Variants of a minibinder against a LysR substrate binding domain

The starting design is a 69-residue minibinder that lays two helices and a short strand against its target, a LysR substrate binding domain-containing protein from an unclassified Paraburkholderia. Every structure and binding outcome here is computed, with no affinity measurement behind it.

Target sequence: MQVSALLFDELKDGQLDLALCFTPQTVADEELQSDDIGSQRYRIVARQGHPLAHTPADPCLLQAANWLLPLPGHGLRQIVDRYFQDHDLASPQAVIETDASISLLTSLLRNSDLITMLTEQMLQTYAGRDLAALPYETALFESKVQLFYRRKTPMSPAVRRFRSTLHEALTDS

Starting design: SERERLAAATAKGMDDLDDAIDERERADGEDLADARRDEAAADRRLKELVDELMRYLQVDPERIQVRRR

The predicted pose of the binder on its target:
Amino acid sequence: MQVSALLFDELKDGQLDLALCFTPQTVADEELQSDDIGSQRYRIVARQGHPLAHTPADPCLLQAANWLLPLPGHGLRQIVDRYFQDHDLASPQAVIETDASISLLTSLLRNSDLITMLTEQMLQTYAGRDLAALPYETALFESKVQLFYRRKTPMSPAVRRFRSTLHEALTDS
Amino acid sequence: SERERLAAATAKGMDDLDDAIDERERADGEDLADARRDEAAADRRLKELVDELMRYLQVDPERIQVRRR
């Protein structure tokens, strides 16, 4: 995924103090500082007992499944699109597109044959109860996490605290 | 959206911490103890806001932009 030139211009112009980006690959800019905070791994998940949990991995079967996806423009859509592009397949059409809360989203999964992507960390929480990861390669579903801010501006105490807390929260599970 | 609400709350928490630090730097005498307590409270609140934001982003990772000024 390409980080927009507009975002970088807003950071450089002072319209924006911080940007946290989730991208397939790290990016850099000469006028911005970029902290490599870590990475997020996603799993394709469904209710326990979903038919695809007992079937060998097959991108065509995954393409035909009933997807729940966030609204267009969300970074997760780019990760899904990348996976199918790498297999020379069109991205699936979502059965449901939503920006619903975590509790509603996971409830929909538990009570249906919908599938989606969740981070590995989310799957390990109570909200991920009764969900299962499907047998698909996790290395294909990684995003890099970068924090961007202006290189030449002194860091205020609040920016420093945000940055340090972010590093701890994102790298610790 | 919840992401936007959390981002805005975090931006306010950052402003509050910077303000509390400025007030502590100006405080003297008996006011210094209160200013230190206020700074510690603002710091804890910012940590809580960032932790909450990061928990949200673990399900719905998306770019976050912070506008403070």

The binder's helices rest on the target helix running from Pro157 to Leu170. The binder then turns past target Phe22, Tyr42 and His74, and its strand pairs with the target strand at Asp17 to Leu20. Throughout, changes are in the binder, and the residues they touch are the target's.

The first design carries R68H. Binder Arg68, just beyond the strand, lies against Asp17 and hydrogen bonds to it through its backbone. In this mutant, predicted binding is diminished. No reliable pose emerges to show why, and the starting design remains the current lead.

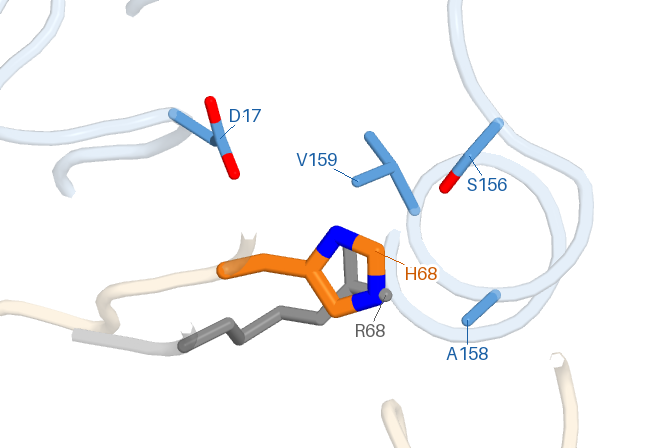
R68H beside target Asp17, Ser156 and Val159, with the old side chain gray, the new one orange and target residues blue. In every panel, a dashed line is a polar contact in that particular model; the text counts only contacts that most of the models share.

The next design combines M14T, D51R, V59A and V66L. Binder Met14 sits among Leu18, Ala158, Val159 and Phe162; Asp51 grazes Thr165; Val59 touches Ile102 and Met122; and Val66 pairs with Asp17 and Leu18. Given these changes, predicted binding drops. The binder's placement is uncertain. Lost hydrophobic bulk at 14 or 59 is a plausible cause, but neither change is tested alone.

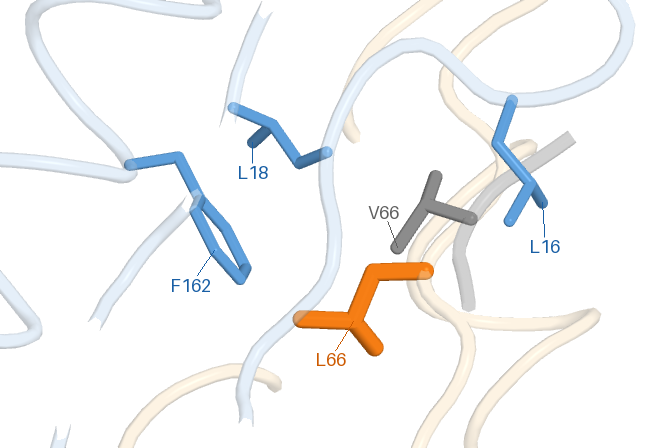
V66L with target Leu16, Leu18 and Phe162.

Y56A removes a ring from the binder's second helix that has no consistent target contact. In a word, the prediction is worse. With no dependable pose and no obvious interaction to lose, the contacts leave this unexplained.

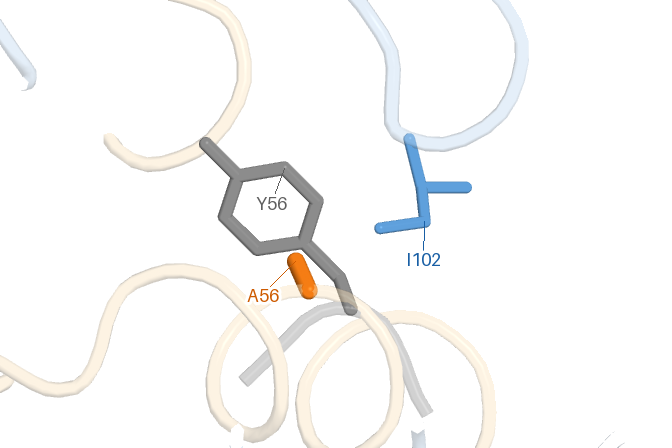
Y56A near target Ile102.

D18K reverses the charge of binder Asp18, which hydrogen bonds to Ser156 and the backbone of Ala158. If it is made, binding is expected to be poorer. The pose is unresolved, but aspartate suits the exposed amide groups at the start of a helix, and lysine probably cannot fill that role.

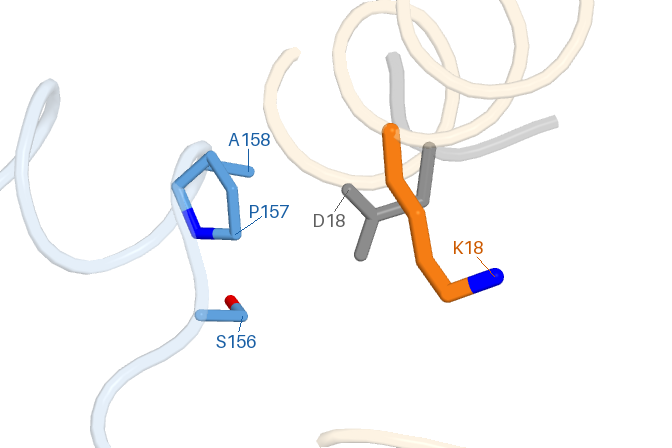
D18K with target Ser156, Pro157 and Ala158.

R68Q revisits the binder arginine lying against Asp17. With glutamine there, the complex is predicted to form less readily, again without a clear geometry. Both histidine and glutamine give up a full positive charge, which may matter beside an acidic target residue.

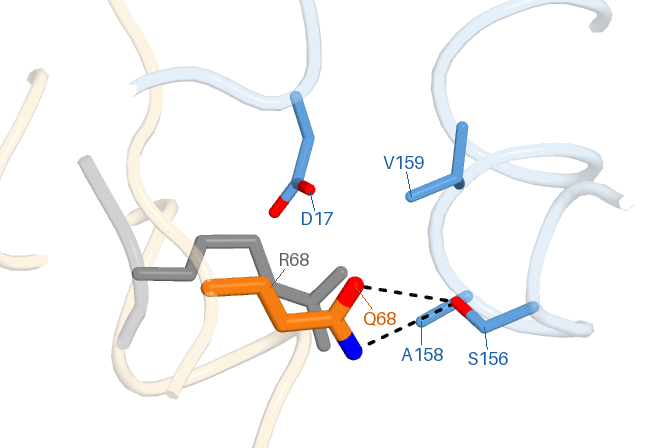
R68Q with target Asp17, Ser156 and Val159.

M14T, K47D, Q58K and D60N come together. Binder Met14 occupies the patch around Phe162, Lys47 lies against the similarly charged Arg161, Gln58 hydrogen bonds to Thr119 and Gln121, and Asp60 to His74. The set weakens computed binding and yields no trustworthy pose. M14T has now appeared in two weaker designs, which makes it a suspect without isolating it.

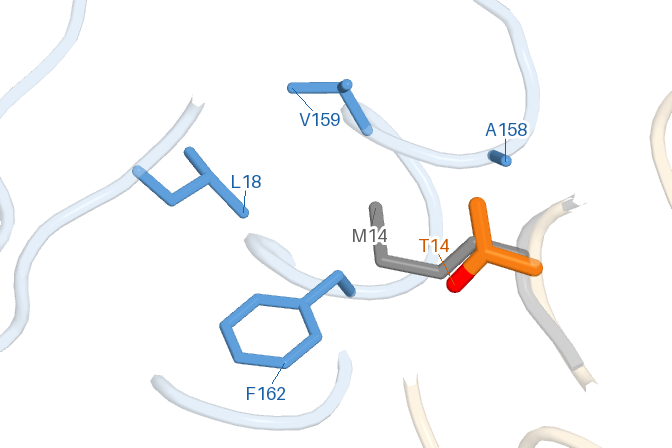
M14T, laid onto the earlier design's pose, with target Leu18, Ala158, Val159 and Phe162.

Another design carries M14A, D60P, Q65I and R67E. Besides binder Met14 and Asp60, this alters Gln65, which touches Leu7 and Leu16, and Arg67, which forms a salt bridge with Glu10. The mutant's modelled binding is diminished. Its placement is unclear, though a stripped hydrophobic patch or an acid facing target Glu10 could each contribute.

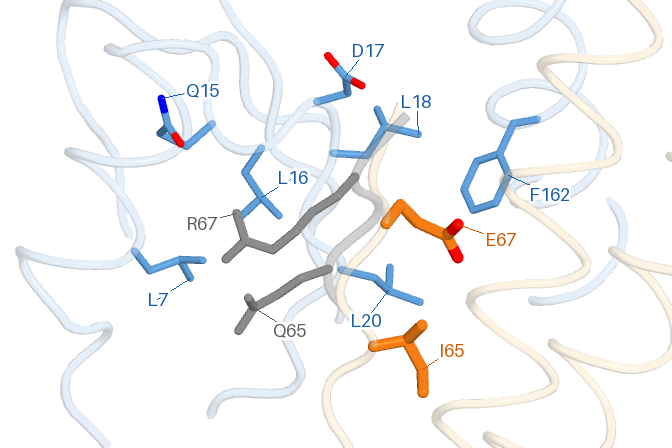
R67E and Q65I, laid onto the earlier design's pose, with target Leu7, Gln15, Leu16 and Asp17.

P61T replaces the binder's loop proline, which rests on Phe22 and Tyr42. Given this change, predicted binding rises sharply, and the design becomes the current lead. Binder Thr61 hydrogen bonds to the backbone of Leu76 and Gln58 reaches Ile102, while some contacts lapse, including Val66's packing against Leu18. The new bond or a freer backbone may help this version of the loop settle, although the bond does not persist in later models.

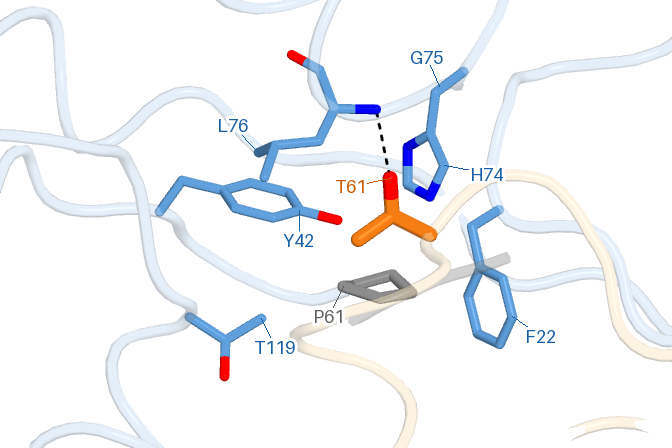
P61T with target Phe22, Tyr42, Gly75 and Leu76.

On that background, L57I alters the binder leucine touching Phe22. My one-word summary of the prediction would be worse. Isoleucine still meets Phe22, but the binder shifts, its Gln58 trading Ile102 for Gln121. Branching next to the backbone may fit less comfortably near the end of this helix.

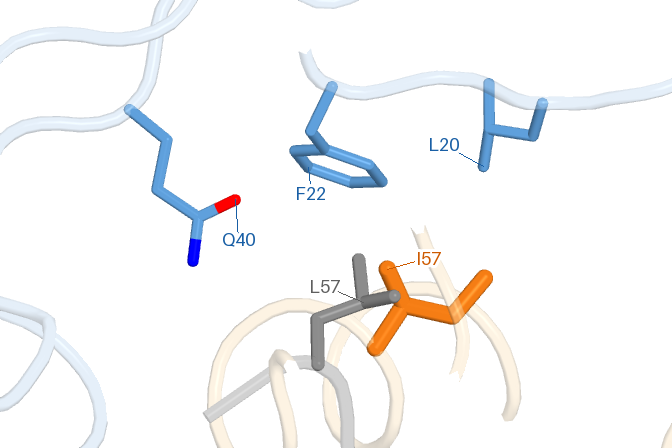
L57I with target Leu20, Phe22 and Gln40.

V66F enlarges a binder strand residue that now makes only backbone hydrogen bonds, to Asp17 and Leu18. With this change, binding is expected to be better, and it joins P61T in the current lead. Phe66 preserves the pairing and sets its ring against Leu18 and Phe162. It probably fills hydrophobic space between the target's strand and helix that valine covers poorly.

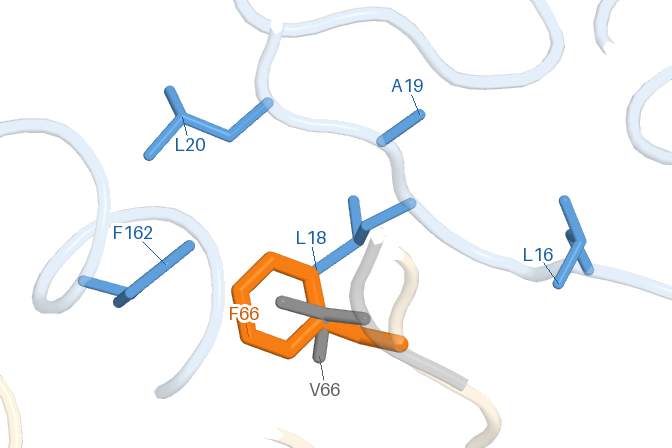
V66F with target Leu18, Leu20 and Phe162.

Next come Q58E, D60R, F66R and R67I. Binder Gln58 touches Thr119 and Met122, Asp60 skims His74, Phe66 spans Leu18 and Phe162, and Arg67 bonds to the backbone of Gln15. This complex is predicted to form far less readily. The pose moves: Ile67 takes over the hydrophobic site, Arg66 turns toward Glu10, and Arg60 reaches the backbone of Asp99 and Ala100. The strand seems to slip register to avoid burying a charge, though the changes cannot be judged separately.

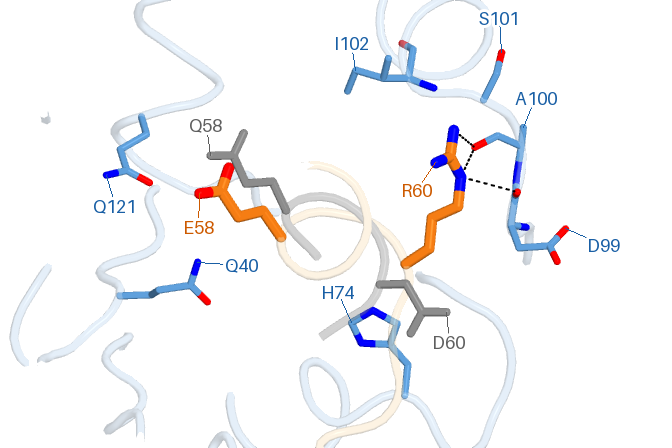
Q58E and D60R with target His74, Asp99, Ala100 and Gln121.

I21W puts a large ring where binder Ile21 meets Pro157. It weakens predicted binding. Tryptophan finds no additional partner, while binder Leu46 loses Phe162 and Arg68 loses Ser156. Other contacts form, but I suspect the bulk disturbs the seating of the helices.

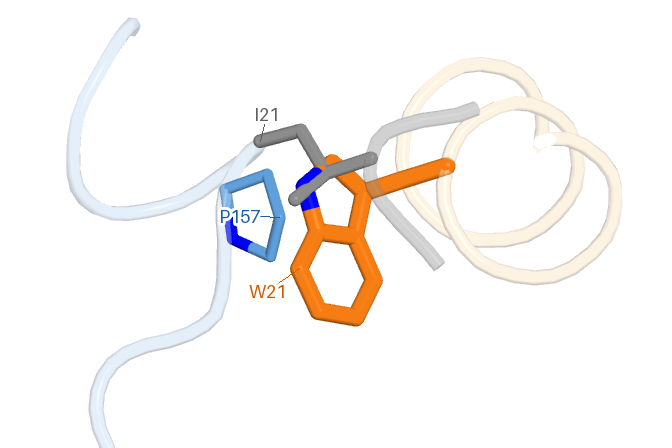
I21W beside target Pro157.

L46A trims a leucine in the binder's second helix that lies against Arg161 and Phe162. Computed binding of the mutant is greatly diminished. Alanine makes no lasting contact, and binder Val50 also loses Leu166. Leucine's reach apparently supports packing along this stretch of the target helix.

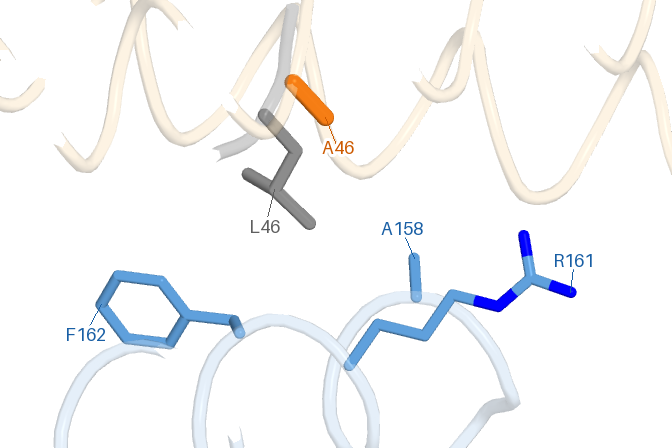
L46A with target Ala158, Arg161 and Phe162.

D43G removes the side chain of binder Asp43, which forms a salt bridge with Arg161. Predicted binding stays about level, and the current lead keeps its aspartate. Glycine scarcely reaches Arg161, while binder Arg68 picks up Val159. The bridge may be worth little because water competes for both charges.

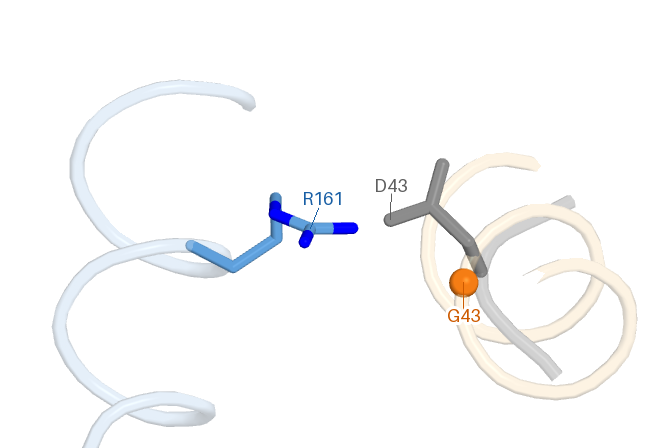
D43G beside target Arg161.

L46P again replaces the binder leucine against Arg161 and Phe162. In short, the prediction is far worse. No credible pose results. Proline probably combines the loss of leucine's packing with a broken backbone hydrogen bond in the binder's helix.

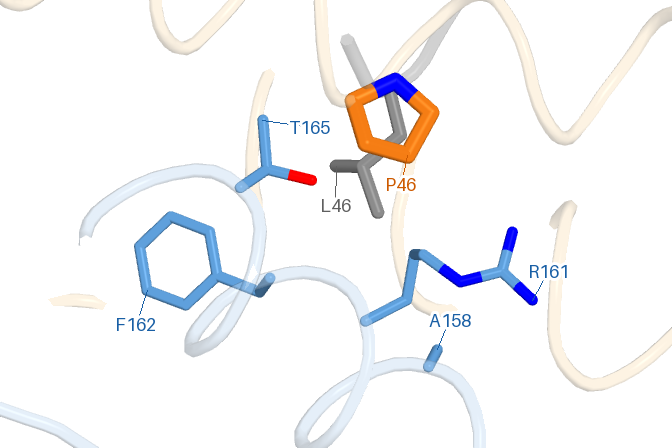
L46P, laid onto the earlier design's pose, with target Arg161, Phe162 and Thr165.

The following design makes K47D, M54V, V59W and T61P. In the current lead, Lys47 touches Thr165, Met54 meets Leu166 and Leu170, Val59 has no stable partner, and Thr61 only brushes Phe22, Tyr42, Gly75 and Leu76. If these changes are made, binding is expected to be far better, and all are carried forward.

Binder Trp59 settles among Leu69, Pro70, Leu76, Thr98, Leu105 and Leu118 and hydrogen bonds to Thr116. Asp47 forms a salt bridge with Arg161 and a hydrogen bond to Thr165, Val54 meets Ala169 and Leu170, and Pro61 lies against the residues that threonine only brushed. Binder Glu2 also gains Asp99 and Ala100. Filling a largely hydrophobic pocket with tryptophan is an attractive explanation, as is the complementary charge at 47, but no design isolates either. Proline's return suggests that the preference at 61 may depend on its neighbours, or that the other gains outweigh its cost.

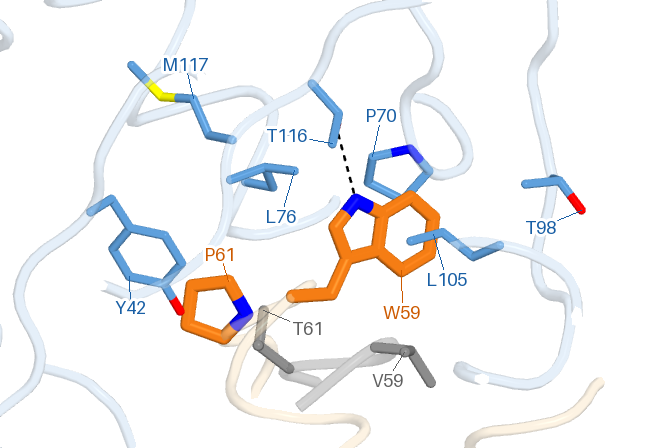
V59W and T61P with target Tyr42, Pro70, Leu76, Leu105 and Thr116.

E2D, R3M, R63P and F66I alter both ends of the binder. Glu2 lies along Asp99 to Ser101, Arg3 grazes His74 and Asp99, Arg63 hydrogen bonds to Met1 and Gln2 while touching Leu7 and Cys21, and Phe66 contacts Leu18 and Phe162. The resulting complex is predicted to form less readily. Asp2 and Met3 hold no regular contacts and Pro63 loses the hydrogen bonds, whereas Ile66 keeps phenylalanine's partners. The lost polar contacts seem the likelier cause, though the smaller side chain at 66 could contribute.

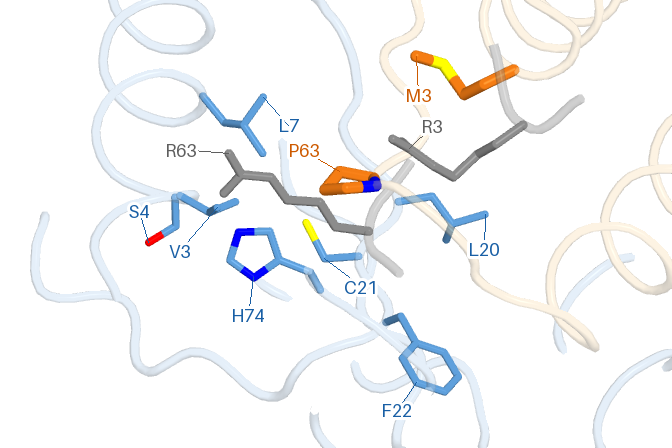
R63P and R3M with target Ser4, Leu7, Cys21 and His74.

V54Y, L57M, D60Q and P61F cluster around the binder's turn. Val54 touches Ala169 and Leu170; Leu57 meets Phe22 and bonds through its backbone to Gln40 and Tyr42; Asp60 bonds to His74 and the backbone of Gly75 and Leu76; and Pro61 rests by Phe22 and Tyr42. Together the changes greatly weaken predicted binding. Tyr54 and Phe61 touch more of the target, but Met57 loses its backbone bonds and Gln60 leaves for Asp99. The added bulk may displace a well-fitted turn, with extra packing failing to repay the lost hydrogen bonds.

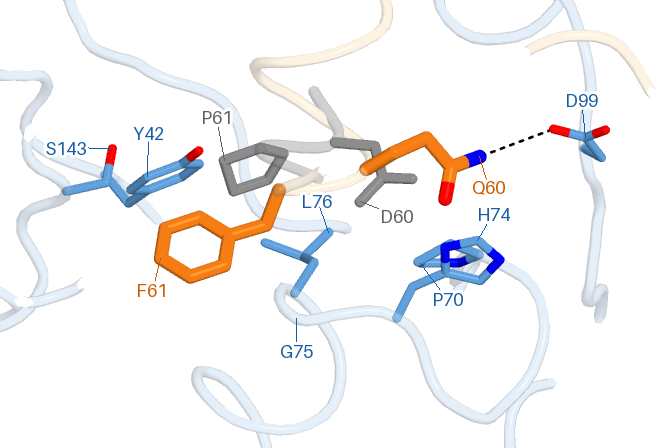
P61F and D60Q with target Tyr42, His74, Gly75, Leu76 and Asp99.

The best design of the series differs from the start by K47D, M54V, V59W and V66F, with proline back at 61, and is predicted to bind far better, through a confidently modelled interface.

Final design: SERERLAAATAKGMDDLDDAIDERERADGEDLADARRDEAAADRRLDELVDELVRYLQWDPERIQFRRR

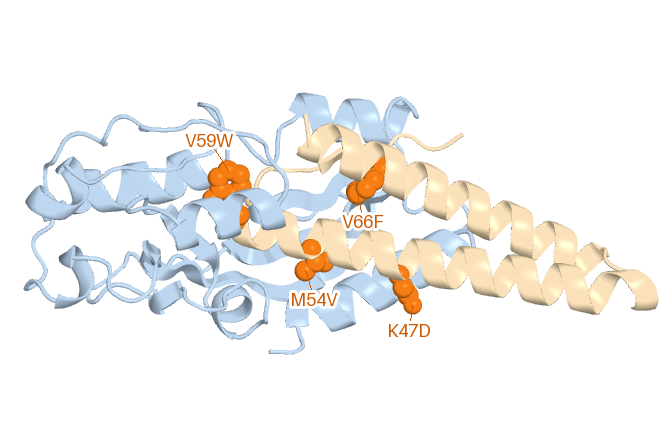
The whole final complex, target pale blue and binder pale orange, with side chains that differ from the start as orange spheres.

Against the target helix, the predictions favor a hydrophobic binder face, most clearly leucine at 46, supported by Val50 and probably Met14. They also favor aspartate at 18, where that target helix begins. An acid at 47 complements target Arg161, although the one at 43 appears dispensable. The binder's strand does best paired in register, with phenylalanine at 66 between target Leu18 and Phe162 and arginine at 68 beside target Asp17.

Around the turn, the favored binder keeps Tyr56 and Leu57, puts tryptophan at 59 into the pocket by target Leu76 and Leu105, and has a compact proline or threonine at 61. It retains the hydrogen bonds of Glu2, Asp60 and Arg63, though the evidence for these, as for 47 and 59, comes from combined changes. The predictions discourage alanine or proline at 46, lysine at 18 and tryptophan at 21, along with combinations that put charge into the hydrophobic site at 66 or crowd the turn with rings at 54 and 61.